# Nanobody mutations against a DUF4178 domain-containing protein

The target is a DUF4178 domain-containing protein from Micromonosporaceae; the sequence used may represent one domain of it.

Target sequence: MVPSWEGSLLAGTVAWRILRASQEGQRMPRMHDTQPLYLLTVECYEFVDDGWPPWVKARLVDADGNTWHFAEKTPMFFDQDEPTGSTPLPVMGNGRCEILQSGLDSQGNEILVVRAEVEAIEDDICEFRVRPEQIAGRWNA

Starting nanobody (VHH, 115 residues): EVQLVESGGGLVQTGDSLRLSCAASGSTLGSYNAAWFRQAPGKQRELVARVTSSGETDYADFAKVRFTISRDTAKQTVYLQMSSLRPEDTAVYYCAVVVRRYEYWGQGTQVTVSS

Structure prediction before any mutation:
Amino acid sequence: MVPSWEGSLLAGTVAWRILRASQEGQRMPRMHDTQPLYLLTVECYEFVDDGWPPWVKARLVDADGNTWHFAEKTPMFFDQDEPTGSTPLPVMGNGRCEILQSGLDSQGNEILVVRAEVEAIEDDICEFRVRPEQIAGRWNA
Amino acid sequence: EVQLVESGGGLVQTGDSLRLSCAASGSTLGSYNAAWFRQAPGKQRELVARVTSSGETDYADFAKVRFTISRDTAKQTVYLQMSSLRPEDTAVYYCAVVVRRYEYWGQGTQVTVSS
Repeated sequence: MVPSWEGSLLAGTVAWRILRASQEGQRMPRMHDTQPLYLLTVECYEFVDDGWPPWVKARLVDADGNTWHFAEKTPMFFDQDEPTGSTPLPVMGNGRCEILQSGLDSQGNEILVVRAEVEAIEDDICEFRVRPEQIAGRWNA
Repeated sequence: EVQLVESGGGLVQTGDSLRLSCAASGSTLGSYNAAWFRQAPGKQRELVARVTSSGETDYADFAKVRFTISRDTAKQTVYLQMSSLRPEDTAVYYCAVVVRRYEYWGQGTQVTVSS
């Protein structure tokens, strides 16, 4: 029955993330279908549960040196070779994102503004300033 | 809206085999993880078997030898082949599918194993 999964699978922050993701999925597309998607590298560093698939914590260090944290089921970061509870962490994963714009910082280094499919725990933000080397490639459906 | 429908349950005798099916309808899922759980009266729901989007499987200790999870991704259908059934396997069996961050559950199908 429905209540049994709460005690074994989710912490309160993770439960909130599931609810929020369902609501966003119903109300509006998270990404435009006509825009190309890319793979934003994140570091997956801790399993939250022993679920199927498990929830994992991940982090992103943005172009300004700020660290942002995420908690998601592993398919949000892995299209193949999903880590299991026996996989040593950390491992690098990839969140899907749109590139909204590109430009240069004050030192002439390239900066990308991306809209990620996932939201940071800190403020529920999904737009980040990242370096090009943090983009692992184009996502292919 | 994605809906999961389990079928294949019923009353069988000790030693019999059953194949449970779980068909997804409504939408095309893409990549997904799937699992079978069971819940006997008065007990907590427990994992029976799971299969990842890449096809890797994992089983509870009681299921390792006797049960096999599989799927037909083209038909969006997940199977649980159960053999050498015992009275302690009597339970409602639930199919569950995870697509990205979204979890879907079936209504359950009763399996009753008589001595």

The target site included loop residues Trp52, Pro53, Phe78 to Glu82 and Thr84 to Ser86, helical residues Pro75 to Phe77, and strand residues Lys73 and Arg96. Numbering is sequential along each chain and follows no antibody scheme.

All structures and effects here are model predictions, untested by experiment. Each round mutated the template, the best design so far, and was compared with it.

## Round 1: tyrosine 102 to threonine

Tyrosine 102 in CDR3 was changed to threonine, and predicted binding declined. The tyrosine had only grazed target Ala21 and Gly25, while threonine made no lasting contact and the nanobody docked differently. Such faint contacts did not readily explain the decline. The template was kept.

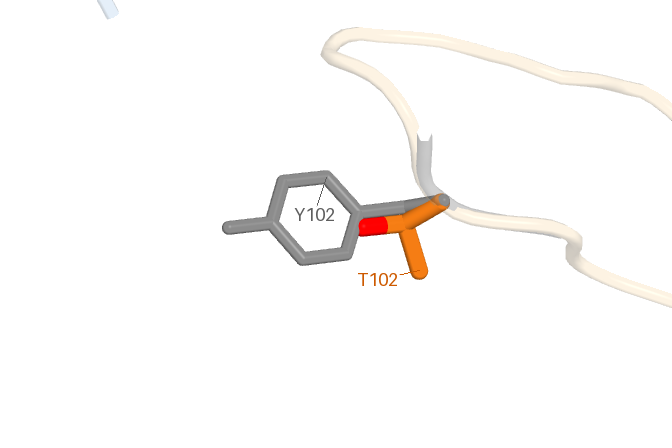
Tyrosine 102 to threonine, with no target residue near enough to draw; close-ups show old side chains in gray, new ones in orange and target residues in blue. Here and below, any dashes link polar atoms that lie close in one sampled model; only those that persist from model to model count as bonds in the text.

## Round 2: serine 54 to glutamate, alanine 96 to valine

With serine 54 changed to glutamate and alanine 96 to valine, predicted affinity decreased sharply. No reliable binding arrangement emerged. Ser54 in CDR2 had brushed target Asp81, and Ala96 in CDR3 had rested against target Trp52. Charge repulsion at the former or crowding at the latter could have been responsible. Neither mutation was kept.

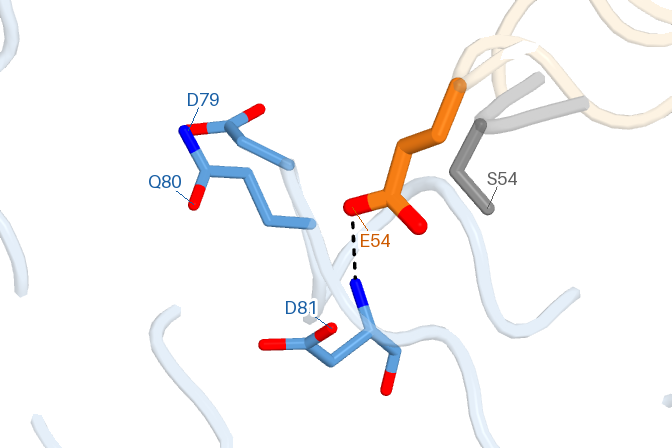
Serine 54 to glutamate, with target Asp79, Gln80 and Asp81.

## Round 3: valine 98 to aspartate, arginine 100 to asparagine

Once valine 98 became aspartate and arginine 100 became asparagine, the modelled interaction weakened greatly, leaving the docking uncertain. In CDR3, Val98 had lain against target Trp52, Pro53 and Lys73, a largely nonpolar setting for a carboxylate. Arg100 had formed a salt bridge with target Glu117, hydrogen-bonded to the Pro75 backbone and touched Met76 and the like-charged Arg96. Either replacement could have been costly, and both were dropped.

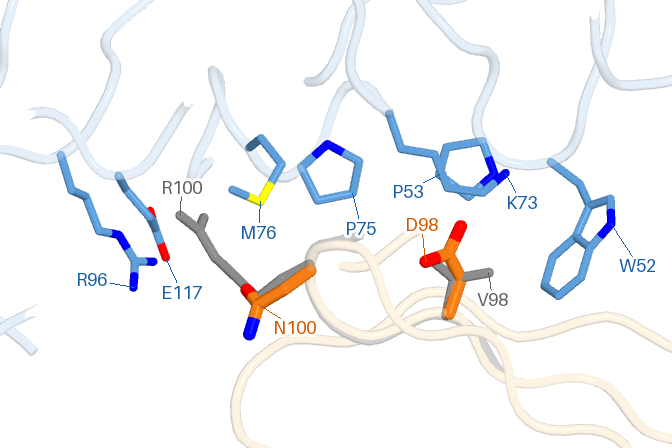
Valine 98 to aspartate and arginine 100 to asparagine, with target Trp52, Pro53, Lys73, Pro75, Met76, Arg96 and Glu117.

## Round 4: alanine 35 to methionine

When the binder carried alanine 35 to methionine, its expected affinity fell steeply. Ala35 in CDR1 had sat against target Trp52, as had binder Phe37, Arg50, Ala96 and Val98. The mutant could not be placed with confidence, suggesting that methionine filled space the tryptophan ring needed. Alanine stayed.

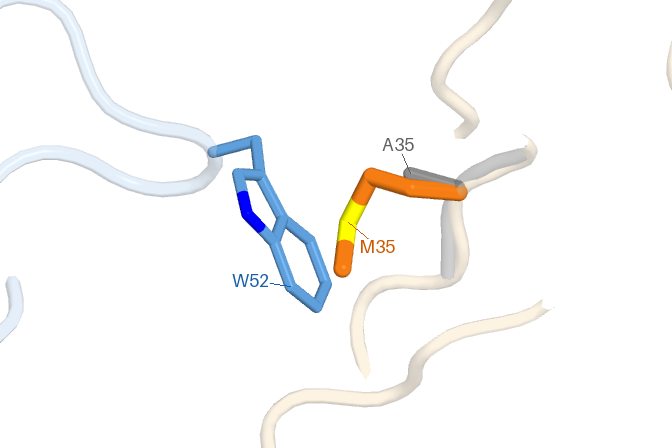
Alanine 35 to methionine, with target Trp52.

## Round 5: arginine 100 to leucine

Arginine 100 to leucine was predicted to bind far more loosely than the template. Leucine still lay against target Met76 and Arg96, but could supply neither the Glu117 salt bridge nor the hydrogen bond to Pro75. Binder Asn33 also lost target Pro53, and binder Phe37 lost Trp52. Arginine's polar tip apparently helped seat the whole nanobody, and it was retained.

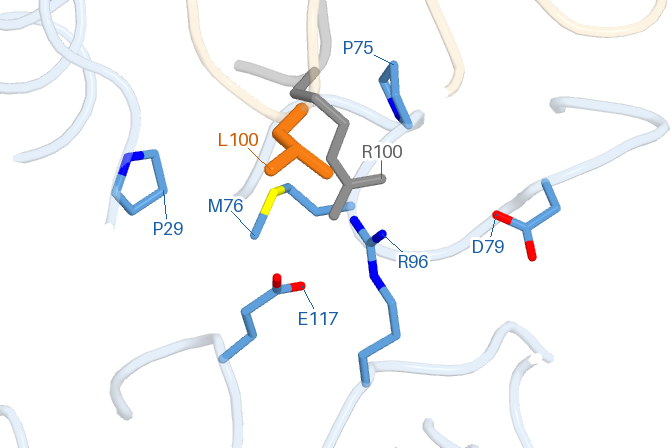
Arginine 100 to leucine, with target Pro75, Met76, Arg96 and Glu117.

## Round 6: arginine 50 to serine, tyrosine 102 to tryptophan

The variant combining arginine 50 to serine and tyrosine 102 to tryptophan roughly matched the template in predicted affinity. Ser50 in CDR2 still touched target Trp52 but lacked arginine's hydrogen bond to the Gly51 backbone. The larger ring at 102 settled against target Gln26, Arg27 and Met28. As the nanobody shifted, its Asn33, Ser53 and Val98 parted from target Pro53, Glu82 and Lys73, respectively. Gains and losses may have cancelled, and the template stood.

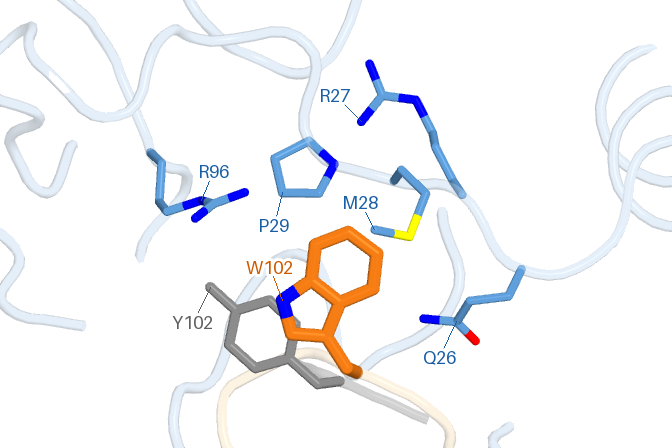
Tyrosine 102 to tryptophan, with target Gln26, Arg27 and Met28.

## Round 7: asparagine 33 to tyrosine, arginine 101 to isoleucine

Asparagine 33 was changed to tyrosine and arginine 101 to isoleucine, bringing a large decline in predicted binding. No dependable docking was found. Asn33 in CDR1 had touched target Pro53 and hydrogen-bonded to Glu82. Arg101 in CDR3 had paired with target Glu72 and Glu119, touched Met76 and hydrogen-bonded to the Glu117 backbone. Isoleucine could not form those polar bonds, though tyrosine's bulk might also have mattered. Both were discarded.

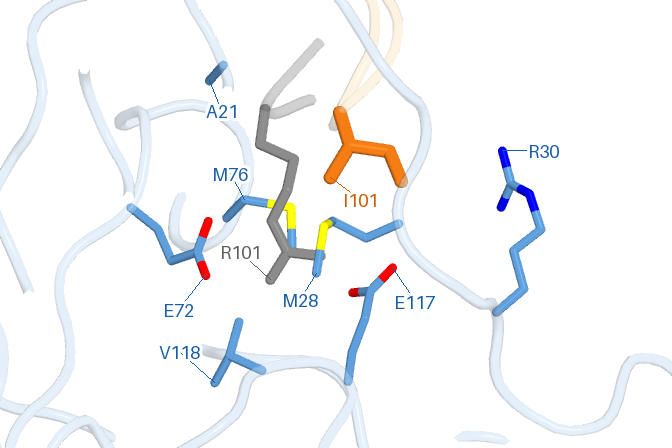
Arginine 101 to isoleucine, with target Glu72, Met76 and Glu117.

## Round 8: arginine 101 to proline

As a result of arginine 101 to proline, computed affinity decreased. Proline pressed against target Met76 and Arg96 without replacing the salt bridges, whose loss was the likely cost. The nanobody moved, gaining a hydrogen bond from its Ser54 to target Asp81 but bringing its Glu56 near that same negative charge. Binder Arg50 left target Trp52, and binder Ser53 lost Glu82. The template was unchanged.

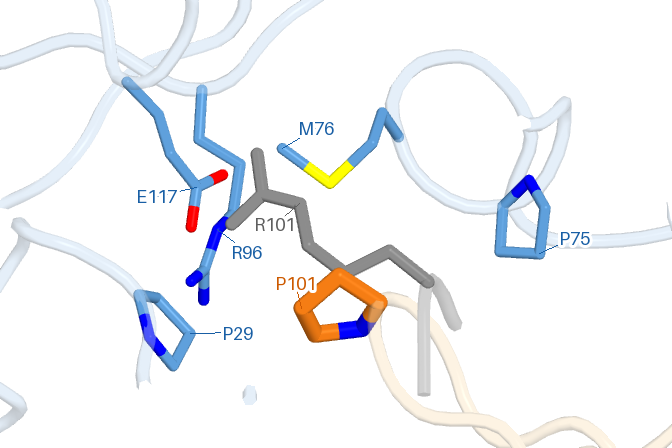
Arginine 101 to proline, with target Pro75, Met76, Arg96 and Glu117.

## Round 9: alanine 96 to arginine

Once alanine 96 to arginine was introduced, the predicted interaction weakened severely, with no trustworthy placement. A long, charged side chain probably could not fit where alanine's methyl group had met target Trp52. The mutation was dropped.

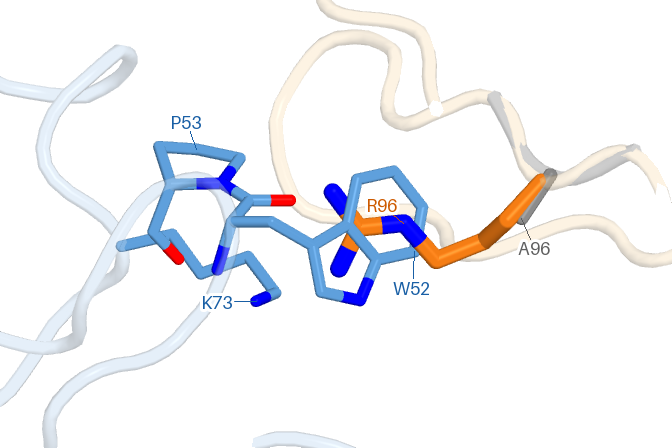
Alanine 96 to arginine, with target Trp52, Pro53 and Lys73.

## Round 10: alanine 96 to lysine, arginine 100 to leucine

When the binder carried both alanine 96 to lysine and arginine 100 to leucine, expected affinity fell a long way and the docking was unresolved. Lysine put bulk and charge beside target Trp52, while leucine removed the polar bonds to target Glu117 and Pro75. Leucine alone had already done poorly, so lysine's share was unknown. Neither was retained.

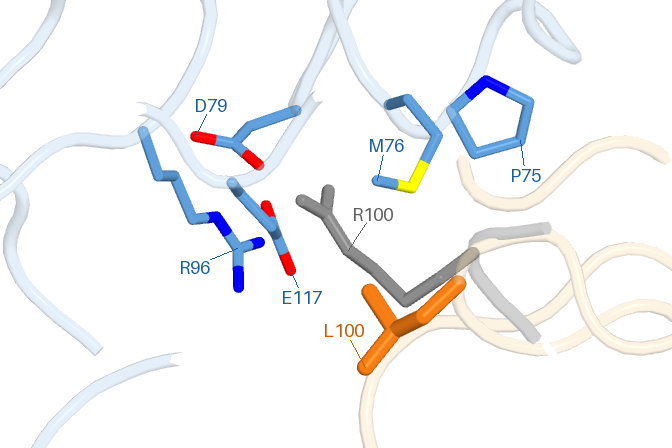
Arginine 100 to leucine, with target Pro75, Met76, Arg96 and Glu117.

## Round 11: serine 53 to glycine, arginine 100 to asparagine

Serine 53 to glycine with arginine 100 to asparagine was predicted to bind more loosely than the template. Gly53 in CDR2 lacked serine's hydrogen bond to target Glu82 and merely skimmed Asp81. Asn100 hydrogen-bonded to target Arg96 in place of arginine's wider network. In the shifted complex, binder Arg50 reached target Thr84, but binder Arg101 lost its salt bridge to Glu72. The new contacts apparently fell short, and the template remained.

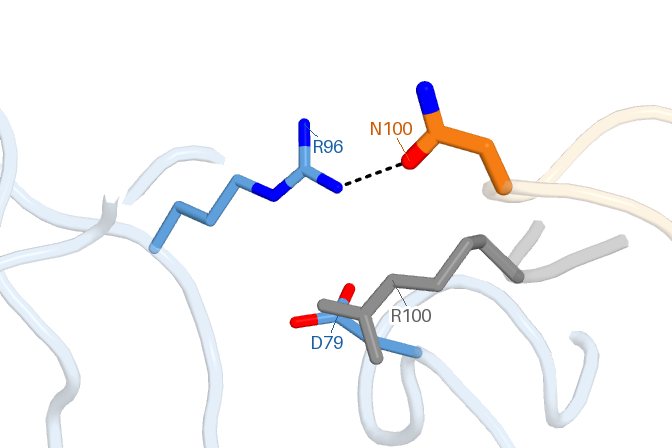
Arginine 100 to asparagine, with target Asp79 and Arg96.

## Round 12: arginine 100 to asparagine

The variant with arginine 100 to asparagine alone showed a large loss of predicted affinity and no convincing docking. Short, neutral asparagine could not reproduce the salt bridge to target Glu117. The contacts did not explain why it had fared less badly alongside binder Gly53. Arginine stayed.

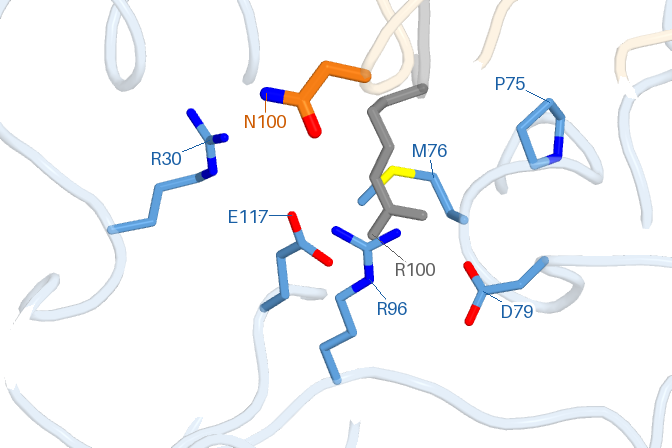
Arginine 100 to asparagine, with target Pro75, Met76, Arg96 and Glu117.

## Round 13: asparagine 33 to proline, arginine 50 to tyrosine

Asparagine 33 was changed to proline and arginine 50 to tyrosine, producing a large improvement in predicted binding. Pro33 lay against target Pro75, replacing asparagine's contacts with Pro53 and Glu82. Tyr50 gave up the hydrogen bond to target Gly51 but offered Trp52 an aromatic partner.

The nanobody shifted, bringing its framework Leu47 onto target Trp52 and giving its Ser53 new backbone-mediated hydrogen bonds with Asp81 and Glu82. Binder Val98 left target Lys73, and Arg101 left Glu72. Better enclosure of the tryptophan plausibly outweighed those losses, although neither mutation could be credited alone. This variant became the template.

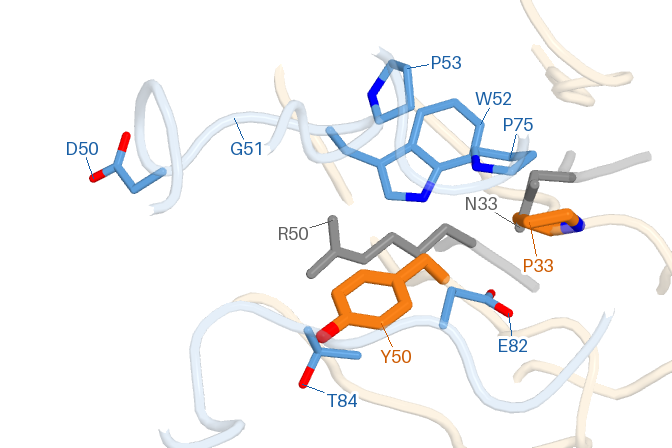
Asparagine 33 to proline and arginine 50 to tyrosine, with target Gly51, Trp52, Pro53, Pro75 and Glu82.

## Round 14: tyrosine 50 to valine

As a result of tyrosine 50 to valine, modelled affinity decreased. Both residues touched target Trp52, so no lost partner accounted for the drop. Tyrosine's broad ring probably covered the tryptophan better than a small branched side chain could, and it was kept.

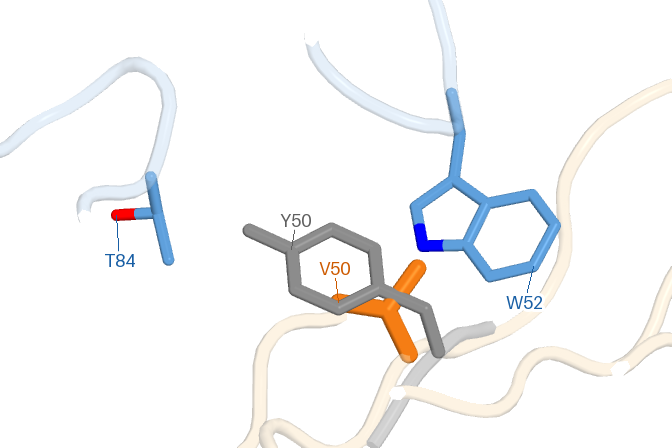
Tyrosine 50 to valine, with target Trp52 and Thr84.

## Round 15: threonine 52 to alanine

Once threonine 52 to alanine was introduced in CDR2, the predicted interaction strengthened. Both side chains made only glancing contact with target Glu82 and Thr84, but the nanobody shifted. Its Pro33 met target Glu82, and its Glu56 touched and hydrogen-bonded to Thr84. Meanwhile, binder Val98 left target Pro53, and Arg100 left Pro75 and Met76. The smaller residue may have let CDR2 settle against the target loop. Ala52 joined the template.

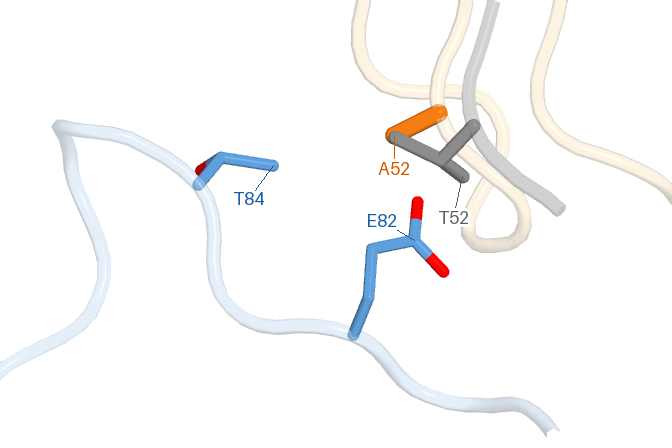
Threonine 52 to alanine, with target Glu82 and Thr84.

## Round 16: tyrosine 102 to threonine

When this template carried tyrosine 102 to threonine, its expected affinity rose. Tyrosine had been touching target Pro29 and hydrogen-bonding to Arg96, whereas threonine had no persistent partner. Elsewhere, binder Tyr50 gained target Thr84, and binder Arg100 gained Trp139. The benefit seemed indirect and dependent on the surrounding design, since the same mutation had been unfavorable in round 1. Thr102 was carried forward.

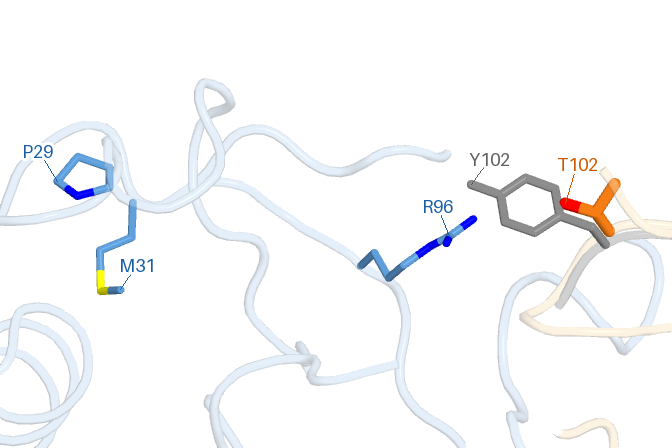
Tyrosine 102 to threonine, with target Pro29, Met31 and Arg96.

## The resulting design

The best design carried Pro33, Tyr50, Ala52 and Thr102. It was predicted to bind far better than the starting nanobody, with a confidently modelled interface.

Final sequence: EVQLVESGGGLVQTGDSLRLSCAASGSTLGSYPAAWFRQAPGKQRELVAYVASSGETDYADFAKVRFTISRDTAKQTVYLQMSSLRPEDTAVYYCAVVVRRTEYWGQGTQVTVSS

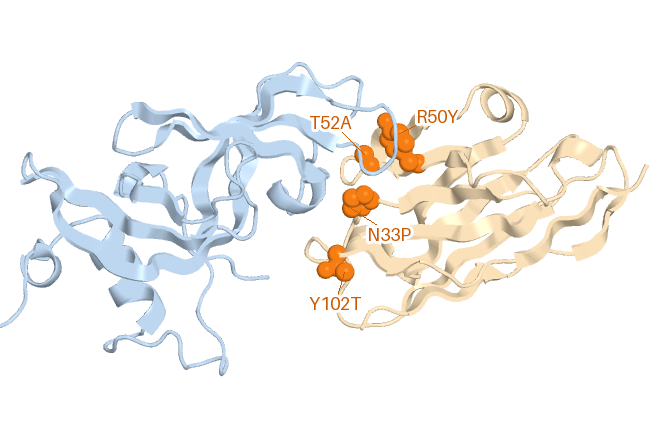
The final complex, with the target in pale blue, the binder in pale orange and the side chains that differ from the start as orange spheres.

## What the target wants from a binder

The predictions favored a close, largely nonpolar pocket around target Trp52, built from binder Ala35, Phe37, Leu47, Tyr50, Ala96 and Val98. Positions 35 and 96 did best as alanine, and position 50 preferred an aromatic ring to valine.

Along the target loop from Asp81 to Ser86, the favored design used Ser53 and Glu56 for hydrogen bonds, Pro33 for packing against Glu82, and a small residue at binder position 52.

In CDR3, the predictions favored arginine at 100 and 101, although replacements were tried only on the starting design and the partners later changed. In the final model, Arg100 lay against target Trp139 and Ala141, hydrogen-bonding to the latter's backbone. Arg101 stretched along target Pro75 and Phe77 to Asp79, forming a salt bridge with Asp79 and hydrogen bonds to the Met76 and Asn94 backbones. Binder Glu103 paired with target Lys73. The preference at position 102 depended on the rest of the binder.

The predictions argued against enlarging positions 35 or 96 and against trading either CDR3 arginine for a neutral residue. Acidic residues at 54 and 98 were also suspect, though each was tried only alongside another mutation.